# Nanobody design against a 3-hydroxyacyl-CoA dehydrogenase C-terminal domain-containing protein

Target sequence: MLPEFGVHPFEARKECTGFIFNRIWAAIKRESLAVVAEGVARPEDVDGMFKSNLGVPAGPFQMMDAVGLDVVLDIENHYADEFPHLPRHVRELLQSYVDAGKLGVKSGEGFYSYRSGA

Starting nanobody (VHH): EVQLVESGGGVVQPGGSLRLSCAASGFTLSDYYMYWYRQAAGIERELIASITKSGSTNYVDSVKGRFTISRDNSENTMYLQMNSLRAEDTGLYYCAKLNGDNEWEIFRKGIVPLVWGQGTLVTVSS

Predicted structure:
């Protein structure tokens, strides 16, 4: 074992750190979307399990609605260009929401409704 | 520094056409998710059209087939071509830029961070 050379200090650049997390997060979103697209659970069920089991303040569907489903779909299409074997039903689910004008918070509706009683 | 300036609004008869422009400065327009919203008197702004970084476009049903969003990256300008205008299209039209696309930062702030122009008025009347 080479103790001096085998150590990888935490000095990741801001852009590099963001890239690594975004890739992992994209995979979490993809699997969350797959659960819903396959009829296993509803968006609120998945988000509830994330909050309960991981102790986070919000789940993946709340976060996708916050950024916008147009953004999520654009990112997923980019990954599909790089990794052609990724499942299509995830992008198809996202596309159906986007085609219906359901972009999330910014449009007033996504996986959830954001219309206030105004 | 970051600015969006809408232009091209005016008075037009039903069935007419207008082309709105959104000139961007302080950033490269094609690096961001861009939107058109409209606001009729006494109503909240509504999203009507969007264009992604990759150039994919989407529209709400009320304008689908009549309005076309586009961009010219060499002029750093986004457009909204509005055809077959109706009285219900009357309102103040805004372009908007999504300020940041990092999902975690947007979520932590608790609001969608849109940057807005000042708007351009479209009046459809006979």

Every structure and every verdict on binding here comes from computation, and none from measurement.

## The CDR1 and CDR3 contacts

The first variant, Y35Q+W104R (numbered sequentially along the chain), is predicted to be severely damaging. In the starting parent, CDR1 Tyr35 hydrogen-bonds to target Asp70 and Lys106, while CDR3 Trp104 lies against target Phe21, Trp25 and Met63. Glutamine shortens the reach to the charged pair, and arginine brings charge to a nonpolar patch. Either could explain why the variant cannot be placed reliably on the target.

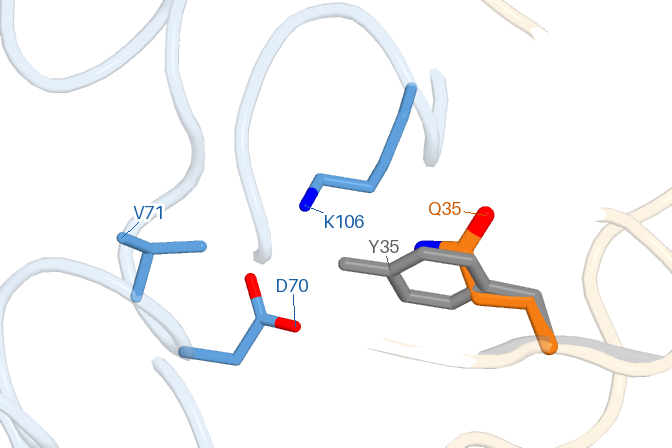
Y35Q is laid onto the parent's pose, with the old side chain gray, the new one orange, and target Asp70, Val71 and Lys106 blue. Throughout, dashed lines are the polar contacts of just the one model drawn; the text follows the consensus of the predictions, so the two can differ.

For S54F+I106L, the predicted effect is strongly negative, and no dependable binding mode emerges. Phenylalanine cannot supply the hydrogen bond from CDR2 Ser54 to target Asp74. Leucine keeps the hydrophobicity of CDR3 Ile106 but branches differently, which may alter the fit against target Ala66 and Val67. The two effects cannot be separated.

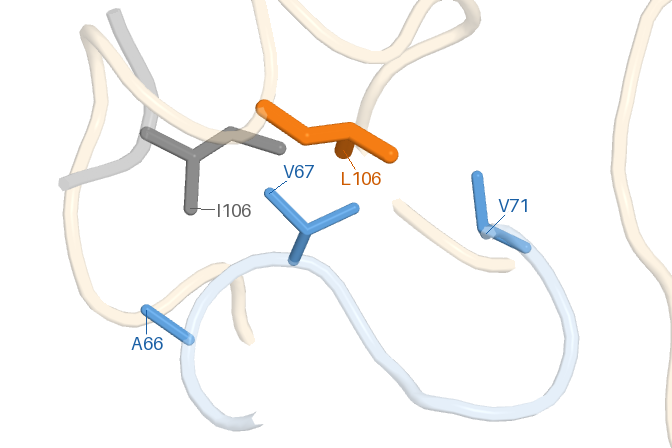
I106L is shown beside target Ala66, Val67 and Val71.

Y35G+W104R is also predicted to be highly damaging, leaving the complex uncertain. Glycine removes both the ring and the hydroxyl that binder Tyr35 presents to the target. Because Arg104 is again present in the binder, the loss cannot be assigned to position 35 alone.

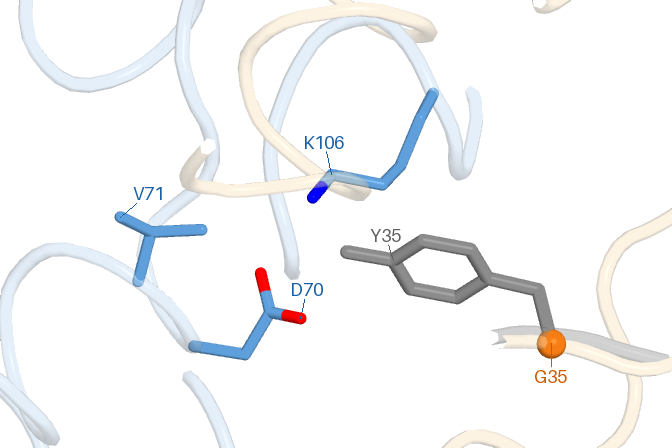
Y35G is overlaid on the parent's pose near target Asp70, Val71 and Lys106.

## CDR2 and the polar contacts

N58L on its own has a negative predicted effect. CDR2 Asn58 rests against target Val98, and leucine does the same, so the contacts do not explain the decline. A polar group may simply suit this site better than a purely aliphatic one.

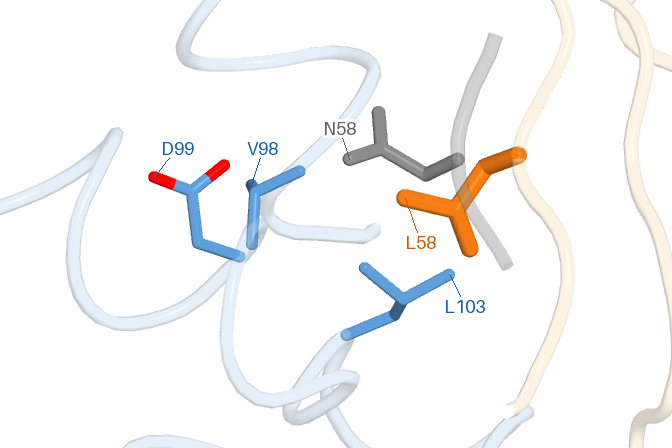
N58L appears with target Val98, Asp99 and Leu103.

S54K+N58W is predicted to be tolerated, with no real gain, so the parent stays. Binder Lys54 gives up serine's hydrogen bond and only grazes target Asp74 and His78. Binder Trp58 hydrogen-bonds to the backbone of target Val98 and leans on Gly101 and Leu103. A gain at one position may offset a loss at the other.

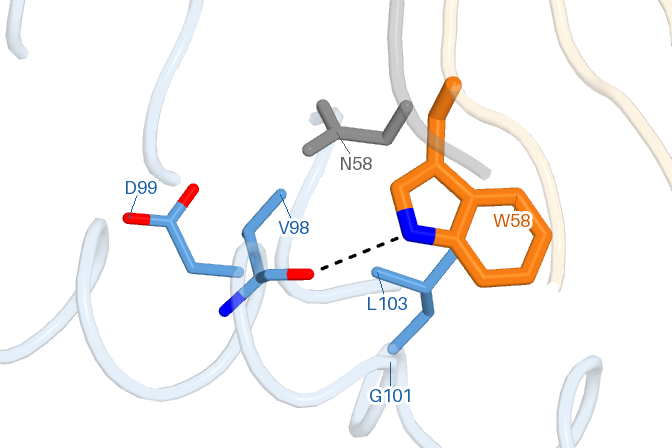
N58W is drawn among target Val98, Asp99, Gly101 and Leu103.

The predicted effect of T52V+E103D is sharply negative, with no trustworthy placement. In the parent, CDR3 Glu103 forms a salt bridge with target Lys29, hydrogen-bonds to Trp25 and touches Val67. Aspartate keeps the charge but is one carbon shorter and may not reach. Valine also removes the hydroxyl of CDR2 Thr52, which sits near target Asp70 and Asp74, so either change could be responsible.

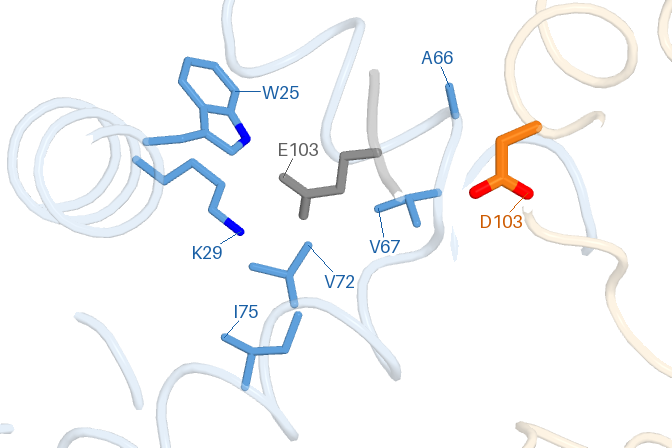
E103D is laid onto the parent's pose amid target residues including Trp25, Lys29 and Val67.

Y35F+N58L is predicted to be very damaging and yields no convincing complex. N58L alone costs less, which points to Y35F as an added burden. Phenylalanine retains the ring but lacks the hydroxyl, suggesting that the hydrogen bonds from binder Tyr35 to target Asp70 and Lys106 matter.

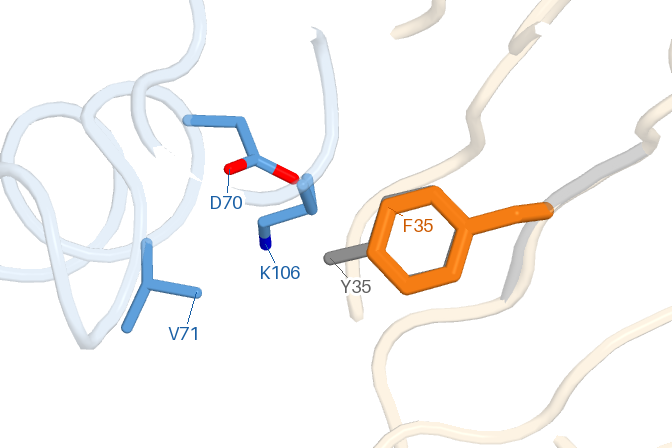
Y35F is superimposed on the parent's pose beside target Asp70, Val71 and Lys106.

A single substitution, T52Y, has a strongly negative predicted effect. Binder Thr52 only brushes target Asp70 and Asp74, yet with tyrosine there the nanobody finds no reliable position. Light contact need not mean spare room, and the ring is probably too large to fit against this helix.

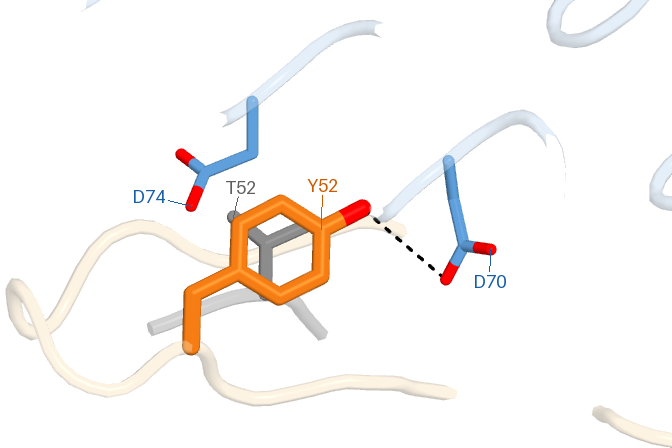
T52Y is shown next to target Asp70 and Asp74.

S50P is likewise predicted to be severely damaging, with an unresolved binding mode. CDR2 Ser50 makes only marginal contact with target Asp70 and Leu103, so little is lost directly. Proline restricts the backbone and removes its amide hydrogen, which may distort the strand supporting the loop.

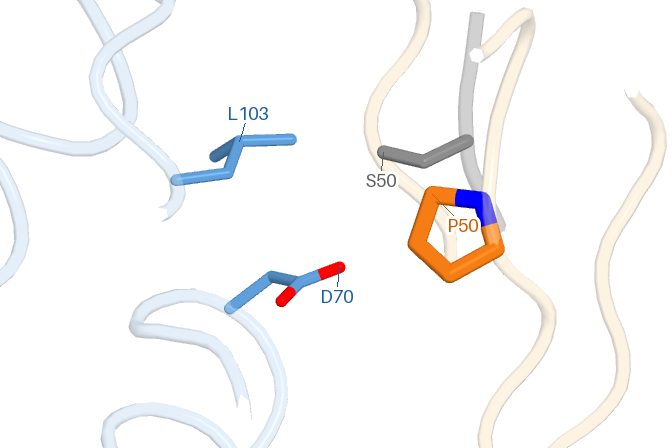
S50P appears alongside target Asp70 and Leu103.

## The flanks of CDR3

With R108Q, the predicted effect is negative. Neither arginine nor glutamine at this CDR3 position keeps a persistent contact with the target, so the contacts offer no explanation.

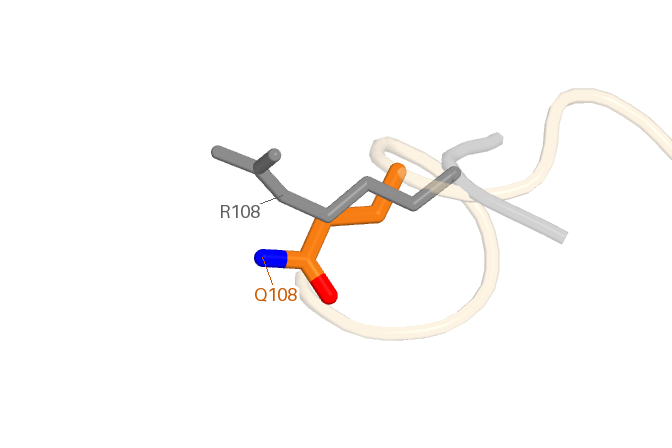
R108Q is shown with no target residue close enough to draw.

G100N+R108L is predicted to be advantageous and becomes the parent. Binder position 100 has no lasting target contact before or after, while Leu108 just reaches target Pro57. A nonpolar side chain may suit that proline, and replacing glycine may stiffen CDR3, but neither substitution is tested alone. Given the glutamine result, merely removing arginine's charge is unlikely to be the reason.

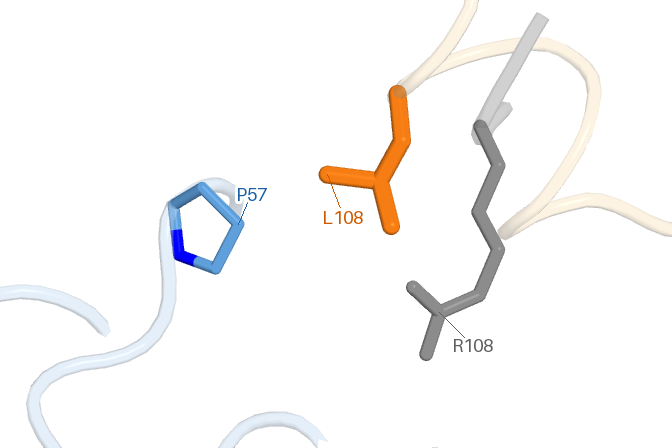
R108L is drawn near target Pro57.

Against this new parent, L98T+W104I has a heavily negative predicted effect and cannot be positioned with confidence. Binder Leu98 skims target Val67, Val71 and Lys106, and binder Trp104 here lies against target Thr17, Trp25 and Met63. Both replacements are smaller and branch next to the backbone, which could reshape CDR3 or loosen its packing.

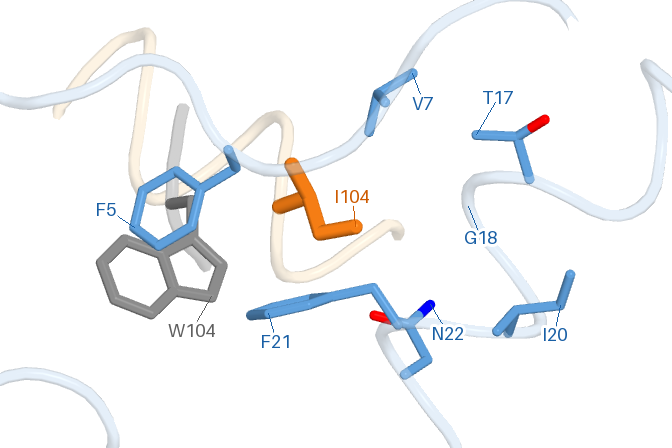
W104I is shown among target residues including Thr17, Ile20 and Phe21.

## The hydrogen bonds of CDR1 and CDR2

Y35K+S54P is predicted to be highly damaging, and no credible complex results. Lysine would replace the hydrogen-bonding binder Tyr35 with a positive charge beside target Lys106, a possible repulsion despite the nearby Asp70. Proline removes the bond from binder Ser54 to target Asp74 and may also bend CDR2.

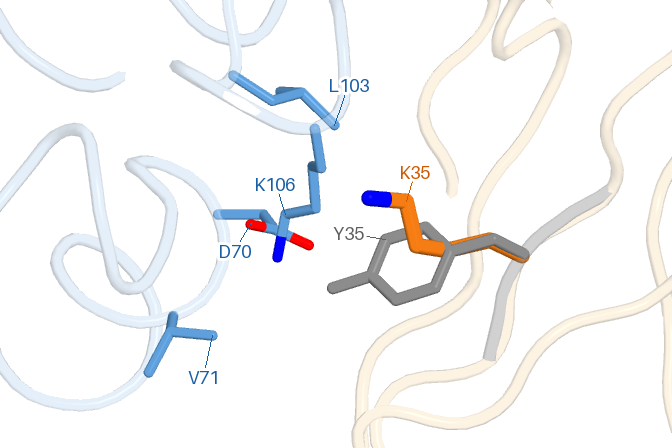
Y35K is laid onto the parent's pose with target Asp70, Val71, Leu103 and Lys106.

The predicted effect of N58S is positive, and it is carried forward with G100N+R108L. In the parent, binder Asn58 now hydrogen-bonds to the backbone of target Val98 as well as resting against that residue, and serine preserves both interactions. The contacts therefore leave the gain unexplained, though a shorter polar side chain may make the same bond more easily.

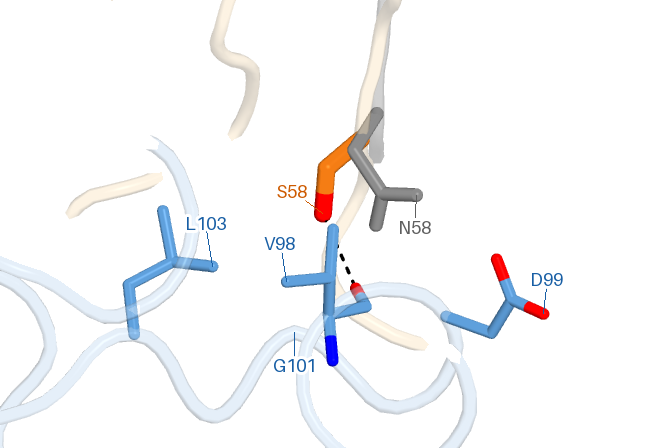
N58S appears beside target Val98, Asp99, Gly101 and Leu103.

## The patch around target Met63

W104L+F107Y is predicted to be advantageous, and both substitutions are kept. In the parent, binder Trp104 contacts target Phe21 and Met63, whereas leucine retains only Met63. Binder Tyr107 keeps phenylalanine's contact with target Ala58 and adds Gln62, a polar neighbor that may suit its hydroxyl. Elsewhere, binder Thr52 now settles against target Asp70 and hydrogen-bonds to Asp74. The nanobody may be seated a little differently, but neither substitution can take the credit alone.

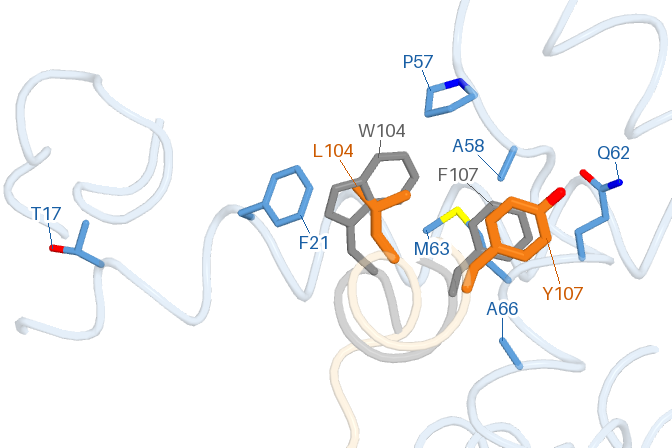
W104L+F107Y is shown with target residues including Phe21, Ala58, Gln62 and Met63.

## The whole interface

The best design carries N58S+G100N+W104L+F107Y+R108L. Its interface is modelled with confidence, and the combined predicted effect relative to the start is strongly positive.

Final nanobody: EVQLVESGGGVVQPGGSLRLSCAASGFTLSDYYMYWYRQAAGIERELIASITKSGSTSYVDSVKGRFTISRDNSENTMYLQMNSLRAEDTGLYYCAKLNNDNELEIYLKGIVPLVWGQGTLVTVSS

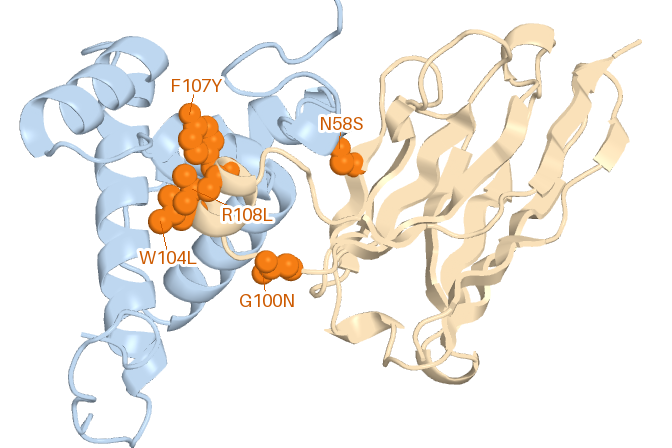
The final complex shows the target in pale blue and the binder in pale orange, with side chains that differ from the start as orange spheres.

The predictions favor hydroxyl-bearing side chains facing the target's acidic helix: binder Tyr33, Thr52 and Ser54 bond to target Asp74, and binder Tyr35 bridges target Asp70 and Lys106. Binder Tyr37, Ser58 and Lys64 bond to the target backbone at Lys106, Val98 and Asp99, respectively, with small, polar serine the preferred choice at 58. Framework Leu47 covers target Leu103 and Ser107. Binder positions 33, 37, 47 and 64 are never varied, so their roles rest on modelled contacts alone.

In CDR3, the predictions favor Glu103 reaching target Trp25 and Lys29, surrounded by largely nonpolar packing. Binder Leu104 meets target Met63, Ile106 meets Ala66 and Val67, Tyr107 meets Ala58 and Gln62, Leu108 meets Pro57, and Val112 meets Val105 and Lys106. Tryptophan is not required at 104.

Single substitutions argue against proline at binder position 50, a bulky tyrosine at 52, leucine at 58 and glutamine at 108. The predictions also disfavor replacing Tyr35, shortening Glu103, phenylalanine or proline at 54, and arginine or isoleucine at 104, although each of these appears only alongside another substitution.